The surface covered by this antibody Fv was an acidic patch of helices and connecting loops, interspersed with leucines and prolines, on a tetratricopeptide repeat protein from Streptomyces (the sequence may be just one domain). Nothing was tested at the bench, so all structures and binding effects here are computed predictions.

Target sequence: MHHRGQLGDVASALAALRDLLEVQQVDDPEGLDTFATRAPIADWTGREGDPAQAVALLGPLLVDRLRVIGPEHPHTLGTRMDLARWRTAAGEPARAATELTELLADAEELLGLDHPALPVTRAALAGALKKLRHR

Starting Fv: VH: QVQLVQSGAEVKKPGASVKVSCKASGYTFTKYQMHWVRQAPGQGLEWMGRIGPKFGKTKYAPRLQDRVTMTRDTSTSTVYMELSSLRSEDTAVYYCARDLGALSYGLDYWGQGTTVTVSS VL: DVVMTQSPLSLPVTLGQPASISCKSSQSLLADDGKNALNWFQQRPGQSPRRLIYENDKRDSGVPDRFSGSGSGTDFTLKISRVEAEDVGVYYCMQGKTSVATFGQGTRLEIK

Modelled complex:
Amino acid sequence: MHHRGQLGDVASALAALRDLLEVQQVDDPEGLDTFATRAPIADWTGREGDPAQAVALLGPLLVDRLRVIGPEHPHTLGTRMDLARWRTAAGEPARAATELTELLADAEELLGLDHPALPVTRAALAGALKKLRHR
Amino acid sequence: QVQLVQSGAEVKKPGASVKVSCKASGYTFTKYQMHWVRQAPGQGLEWMGRIGPKFGKTKYAPRLQDRVTMTRDTSTSTVYMELSSLRSEDTAVYYCARDLGALSYGLDYWGQGTTVTVSS
Amino acid sequence: DVVMTQSPLSLPVTLGQPASISCKSSQSLLADDGKNALNWFQQRPGQSPRRLIYENDKRDSGVPDRFSGSGSGTDFTLKISRVEAEDVGVYYCMQGKTSVATFGQGTRLEIK
Repeated sequence: MHHRGQLGDVASALAALRDLLEVQQVDDPEGLDTFATRAPIADWTGREGDPAQAVALLGPLLVDRLRVIGPEHPHTLGTRMDLARWRTAAGEPARAATELTELLADAEELLGLDHPALPVTRAALAGALKKLRHR
Repeated sequence: QVQLVQSGAEVKKPGASVKVSCKASGYTFTKYQMHWVRQAPGQGLEWMGRIGPKFGKTKYAPRLQDRVTMTRDTSTSTVYMELSSLRSEDTAVYYCARDLGALSYGLDYWGQGTTVTVSS
Repeated sequence: DVVMTQSPLSLPVTLGQPASISCKSSQSLLADDGKNALNWFQQRPGQSPRRLIYENDKRDSGVPDRFSGSGSGTDFTLKISRVEAEDVGVYYCMQGKTSVATFGQGTRLEIK
């Protein structure tokens, strides 16, 4: 499902994911596979140069994942990370920094101080804070 | 003004359990982990463990993990430490201390301490 | 567990003179953000511990500037440039890098 590839391959993969999502929305709009399709659509949308639209897609996905699989689930934590990263790219670094600070605290509690996700989260927070200083 | 107010002194017999409370105020309780540290008479500080306030996840010192239980009540902003199967070596002052978490290098505010005496 | 070793364990000092306390860790305390996860605490007689220094070299609010921390990795030092009477107490280092926090044994500072 995820595309690793070149520019042409990305557009093709995104179209296929959108086609799959249309079917999934009819069959099981709150299914885990449906959520798993919405995530790469948002990621590729941001990579294609539309971080504001990535944020617009990830916000509702986060709400749905919080409701269906809960705040402790790794996919929910991943969506929070992705949303904050795209907020930074979309020109909302203050909001991203707030969200990443909360995510870092939650991830430490849930995963432990020495879990590899913590350095990744700290790097994202540093990126958001750097953008705040240059605004 | 951050405050950590602990429950009063306890005297226990060997084999009993003790439960010490730590009530937090002056900050957003769910943003900080709470640690417990004890100090036997004339001795240094011994880290016992920590609890996250939001999800209740714990990590205990390996030496104590069979006997210690930490819990919290978010509605009262209170953390509890229970130590079971008490021995005379558990005679100590027990402190709670606040930690900001993954960005923190720890324990910026401390409770007043709770003396627990285990006497045969 | 990360072992924290302090020296000296007893430190008699003349008023007005400098004092230096060493803390060594069995593992590097340098975190992925370039900061050292090392704290210093002071415990005056009969009181709860008080944090003096965090991130190895940053003073907490209200801590006099005669206190300073230095070092990196595995070797750390707390310095008091001019010891005053109120500095009497026990000083502890603590590592906060791993999920099991550990303290040094403590250094008792006394006025001789």

Numbering is sequential along each chain and follows no antibody scheme. Binder residues are marked heavy or light, and the rest belong to the target. At the start, CDR-H2 lay against P71, E72, D106, E109 and L110, CDR-H3 met L104, E108 and L125, and CDR-L1 reached P119 and R122.

Step 1 was heavy F55A in CDR-H2. The phenylalanine nestled among P71, E72, D106, E109 and L110, and made a backbone hydrogen bond to E109. Predicted affinity was far lower than for the starting design, which remained the running best. The variant could not be placed reliably on the target. Most likely, a methyl group could not fill the space where the ring had bridged a loop and a helix.

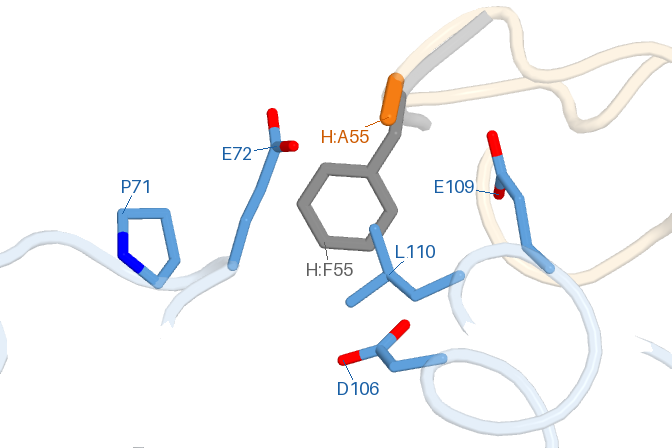
Heavy F55A laid onto the earlier pose, with the old side chain gray, the new one orange, and target P71, E72, D106, E109 and L110 blue. Each close-up shows one of several predicted models, with close polar atoms joined by dashes; a bond that most other predictions lack is treated as absent in the text.

Step 2, light S99D, changed a CDR-L3 serine that only grazed L113 and D114. Predicted binding was improved, and the variant became the running best. The aspartate rested against G112 and hydrogen-bonded to the backbone of L113. Loops often expose backbone NH groups that a carboxylate can pair with, and that bond plausibly outweighed repulsion from nearby D114.

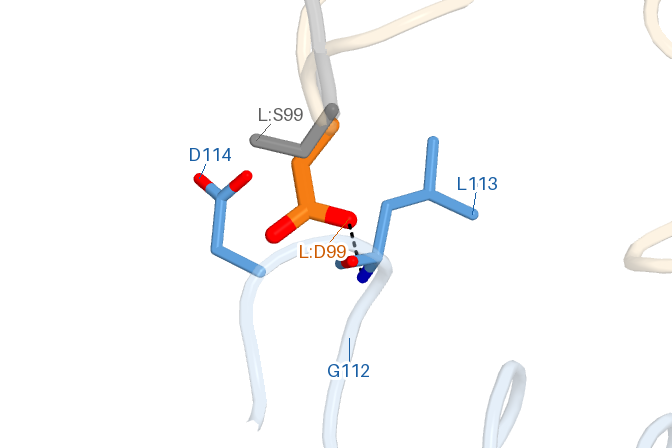
Light S99D beside target G112, L113 and D114.

Step 3 brought light D33Y into CDR-L1, where the aspartate had only brushed R122. Predicted binding was essentially unchanged, and the substitution was not kept. The tyrosine lay against R122, perhaps trading a loose electrostatic attraction for ring packing of similar worth.

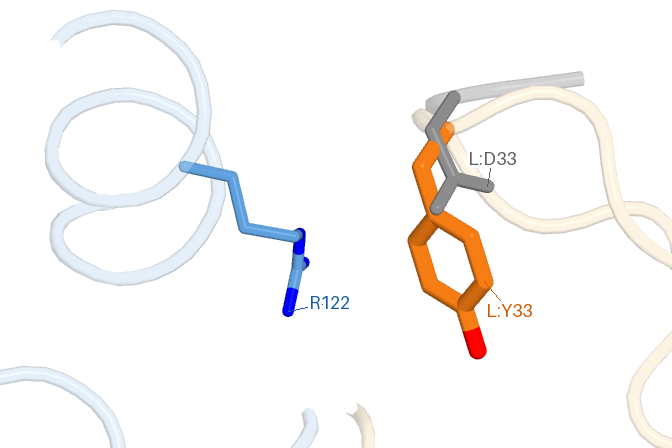
Light D33Y beside target R122.

In step 4, light D99R replaced the aspartate that touched G112 and bonded to the L113 backbone near D114. The variant was a much poorer predicted binder and was dropped. No dependable pose emerged. Although a positive charge might seem to suit D114, arginine cannot accept a hydrogen bond as aspartate does, and it may also have been too long for the site.

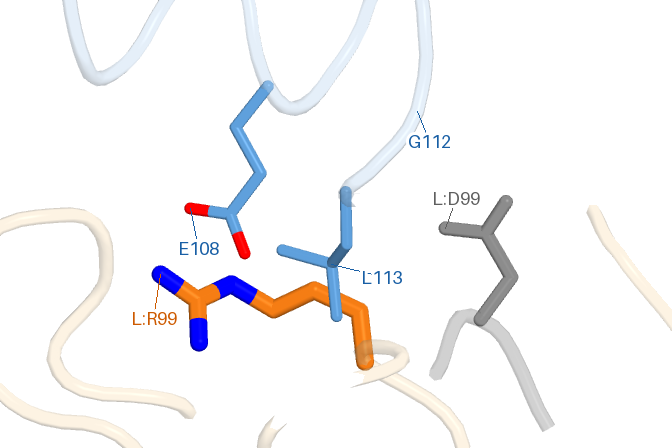
Light D99R laid onto the earlier pose, with target E108, G112 and L113.

Step 5 was heavy K57H. This CDR-H2 lysine formed a salt bridge with E72, lay along E109 and L110, and made a backbone hydrogen bond to E109. The substitution was predicted to be tolerated, without displacing the running best. Histidine lost the salt bridge but retained the rest, suggesting that packing and backbone bonding mattered more here than the charge pair.

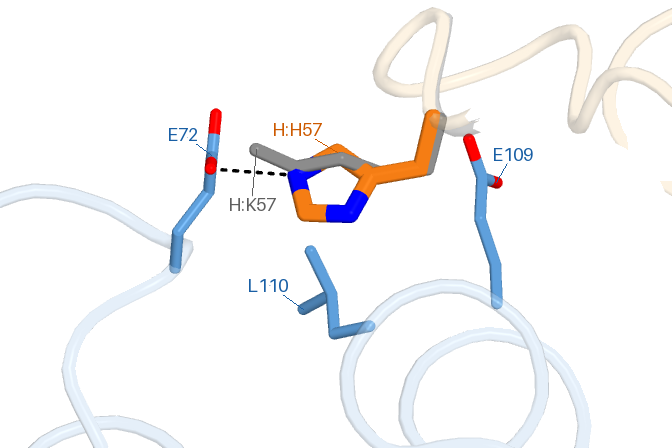
Heavy K57H with target E72, E109 and L110.

Step 6, heavy A102Y, enlarged a CDR-H3 residue that made a backbone hydrogen bond to E108. Predicted affinity stayed about level, so alanine was retained. The tyrosine preserved that bond and leaned on L104. Apparently there was room for a ring, but little net reward for adding one.

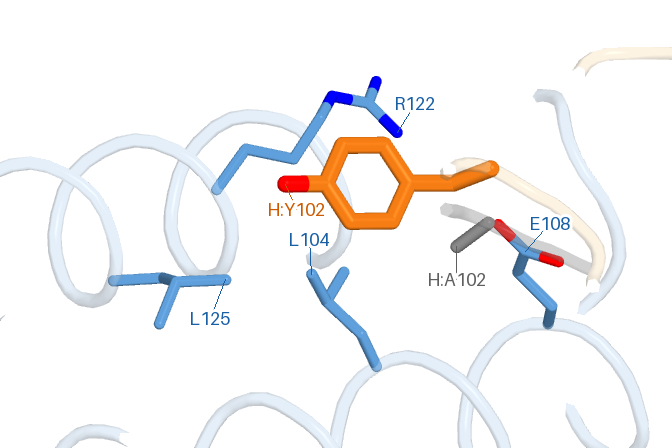
Heavy A102Y with target L104, E108, R122 and L125.

Step 7 made heavy G52D at a CDR-H2 glycine in marginal contact with E109. It underperformed severely in silico and was discarded. With no trustworthy pose, the cause could only be inferred: a carboxylate near E109 would invite repulsion, and any side chain might crowd or reshape the loop.

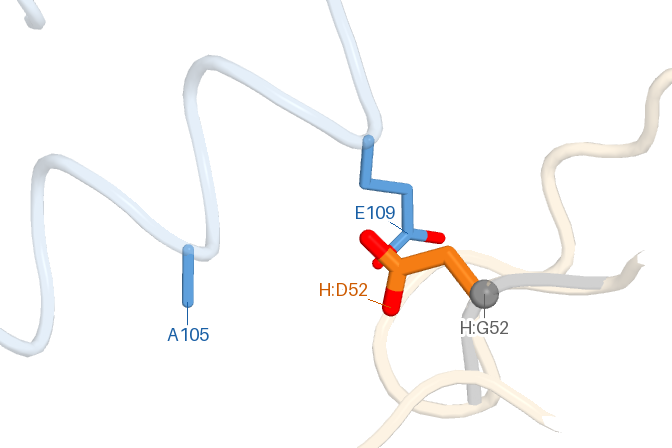
Heavy G52D laid onto the earlier pose, near target A105 and E109.

Step 8 was light T98S, at a CDR-L3 threonine that skimmed L113. Predicted binding hardly moved, and threonine stayed. Serine had only glancing contact with L113 and D114, so the missing methyl group had probably contributed little.

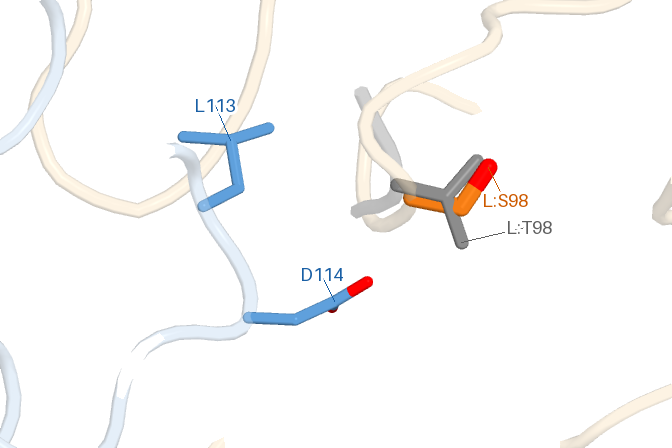
Light T98S near target L113 and D114.

In step 9, light D32M replaced the CDR-L1 aspartate that sat against P119 and formed a salt bridge with R122. Predicted binding was reduced, and the running best stood. Methionine kept the P119 contact but lost the charge pair. R122 found other partners, through a backbone hydrogen bond with heavy A102, a hydrogen bond with heavy Y105 and a salt bridge with light D33. These apparently did not make up for the original pairing.

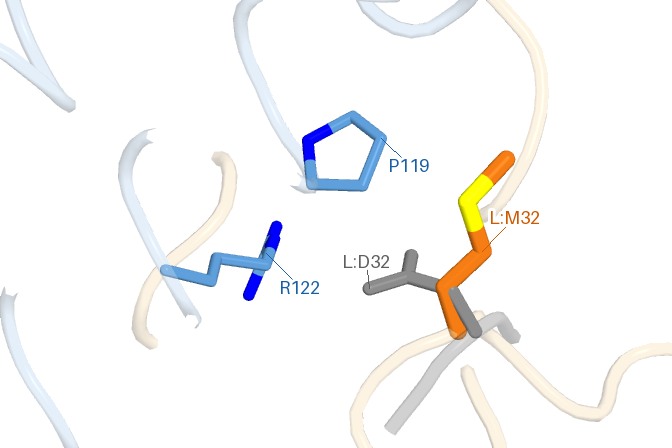
Light D32M with target P119 and R122.

Step 10, heavy Q33N, shortened a CDR-H1 glutamine at the fringe of E108 and E109. The variant performed comparably in silico and was not carried forward. Asparagine just reached E108, consistent with neither amide doing much at the interface.

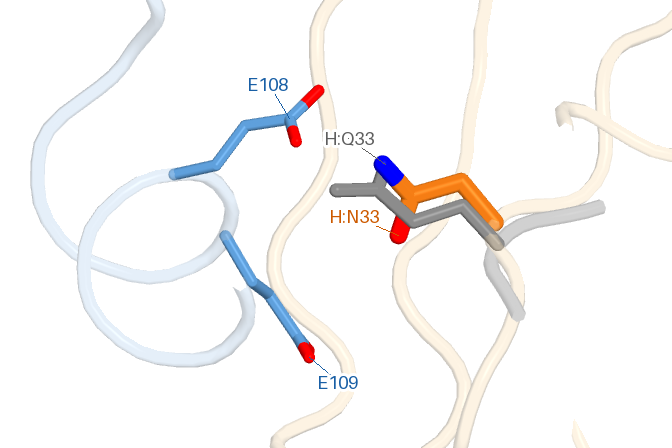
Heavy Q33N near target E108 and E109.

Step 11 was heavy G101A, at a CDR-H3 glycine that scarcely met E108. Predicted affinity was much the same, and glycine remained. The alanine settled against A105, while heavy Y105 gained contact with L113. The loop seemed able to accommodate a methyl group, though the extra packing brought no evident benefit.

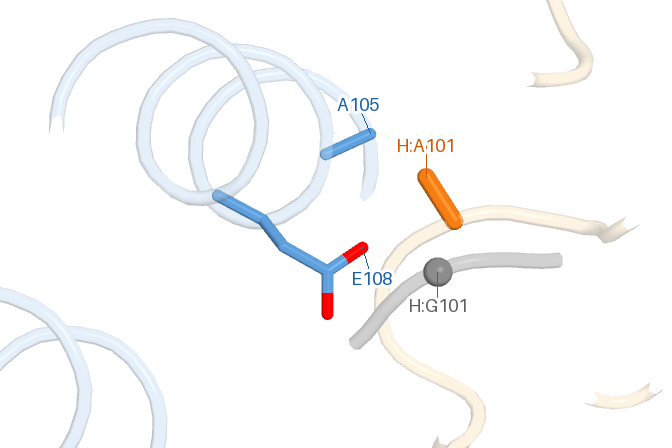
Heavy G101A with target A105 and E108.

Step 12 introduced heavy P53I in CDR-H2, where the proline lightly touched E109. This variant outperformed the running best in silico and took its place, with light D99 still present. Isoleucine touched E109 just as lightly, so the contacts did not explain the gain. Lifting proline's backbone constraint may have helped neighboring residues settle, but that is conjecture.

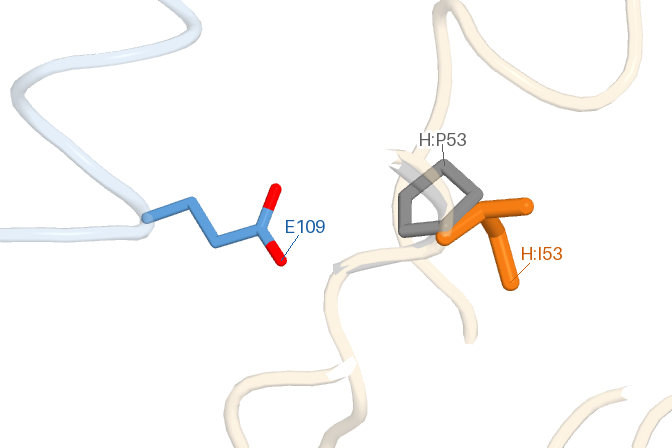
Heavy P53I beside target E109.

Step 13, heavy K57R, revisited the lysine that paired with E72, lay against E109 and L110, and made a backbone hydrogen bond to E109. It was about as good a predicted binder as the running best, which kept its lysine. Arginine preserved those interactions and added a hydrogen bond to the L110 backbone, while heavy A102 lost its packing against E108. The changes may have offset each other, though the similar result with histidine suggested that the contacts shared by all these residues were what counted.

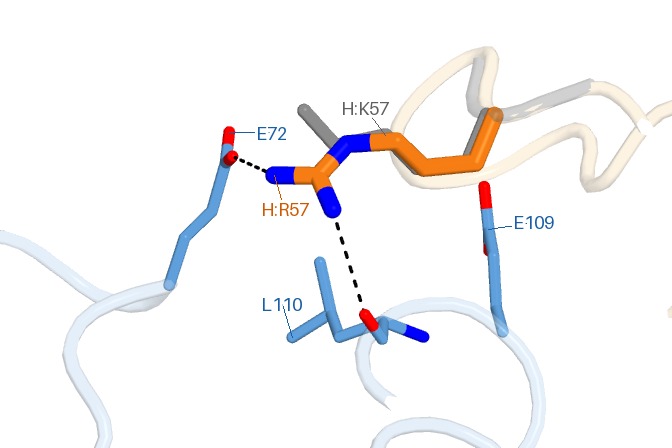
Heavy K57R with target E72, E109 and L110.

Step 14 was light D32K, reversing the charge of the aspartate that contacted P119 and paired with R122. The substitution was predicted to be damaging and was left out. Lysine still touched P119 but could not form the salt bridge. Since neutral methionine had also fallen short, loss of the carboxylate was the simplest explanation for both results.

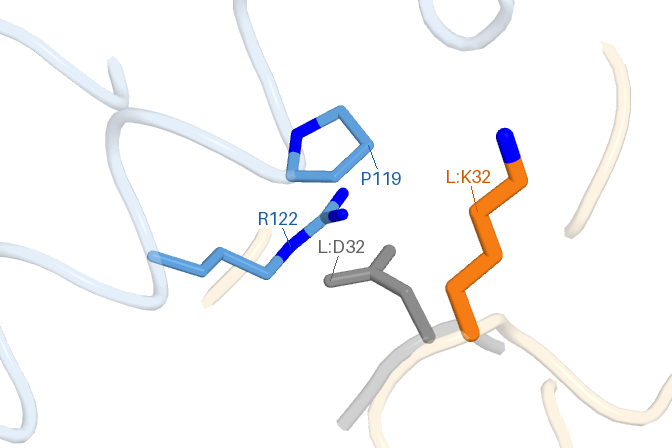
Light D32K with target P119 and R122.

In step 15, light D99G removed the side chain that lay against G112 and L113, close to D114, and bonded to the L113 backbone. Predicted affinity was sharply lower, so aspartate stayed. Glycine retained only faint contact with L113. Losing the hydrogen bond and packing, perhaps along with some loop rigidity, seemed to cost far more than was saved by removing a like charge near D114.

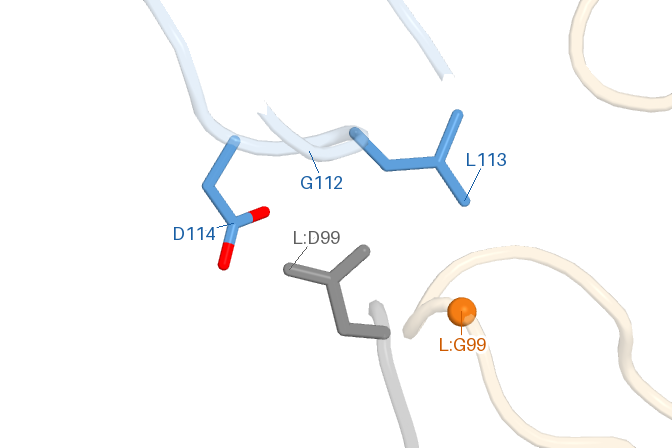
Light D99G with target G112, L113 and D114.

The overall best design was light S99D + heavy P53I. It was a far better predicted binder than the start, with an interface modelled at moderate confidence.

Final Fv: VH: QVQLVQSGAEVKKPGASVKVSCKASGYTFTKYQMHWVRQAPGQGLEWMGRIGIKFGKTKYAPRLQDRVTMTRDTSTSTVYMELSSLRSEDTAVYYCARDLGALSYGLDYWGQGTTVTVSS VL: DVVMTQSPLSLPVTLGQPASISCKSSQSLLADDGKNALNWFQQRPGQSPRRLIYENDKRDSGVPDRFSGSGSGTDFTLKISRVEAEDVGVYYCMQGKTDVATFGQGTRLEIK

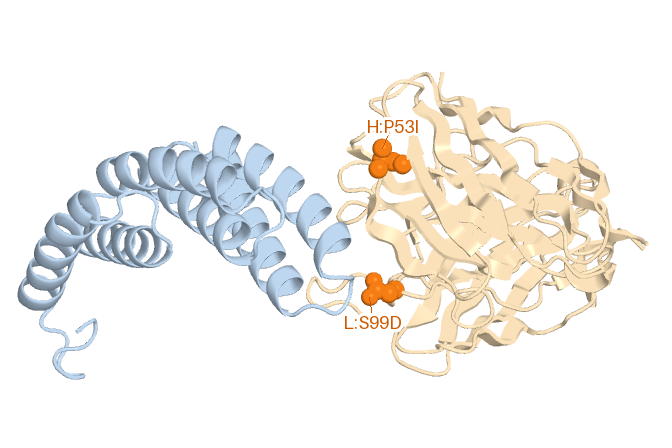
The whole final complex, with the target pale blue, the binder pale orange, and the side chains changed by light S99D + heavy P53I as orange spheres.

For this target, the predictions favored an aromatic anchor at heavy 55, lying between P71 and E72 on one side and D106, E109 and L110 on the other. They also favored a short carboxylate at light 99 to engage the L113 backbone, and another at light 32 to pair with R122. Within CDR-H2, glycine did better than aspartate at heavy 52, and isoleucine better than proline at heavy 53. Heavy K54 paired with D106 in both the starting and final models, but was never varied.

Heavy 57 and heavy 102 accepted different side chains while retaining their backbone hydrogen bonds to E109 and E108, respectively. Extra bulk at heavy 101, heavy 102 or light 33 earned no predicted advantage, nor did trimming heavy 33 or light 98. The changes to avoid, by these predictions, were stripping the ring from heavy 55, placing an acid at heavy 52, and giving up the aspartate at light 32 or light 99, even where a neighboring target charge made a positive residue look attractive.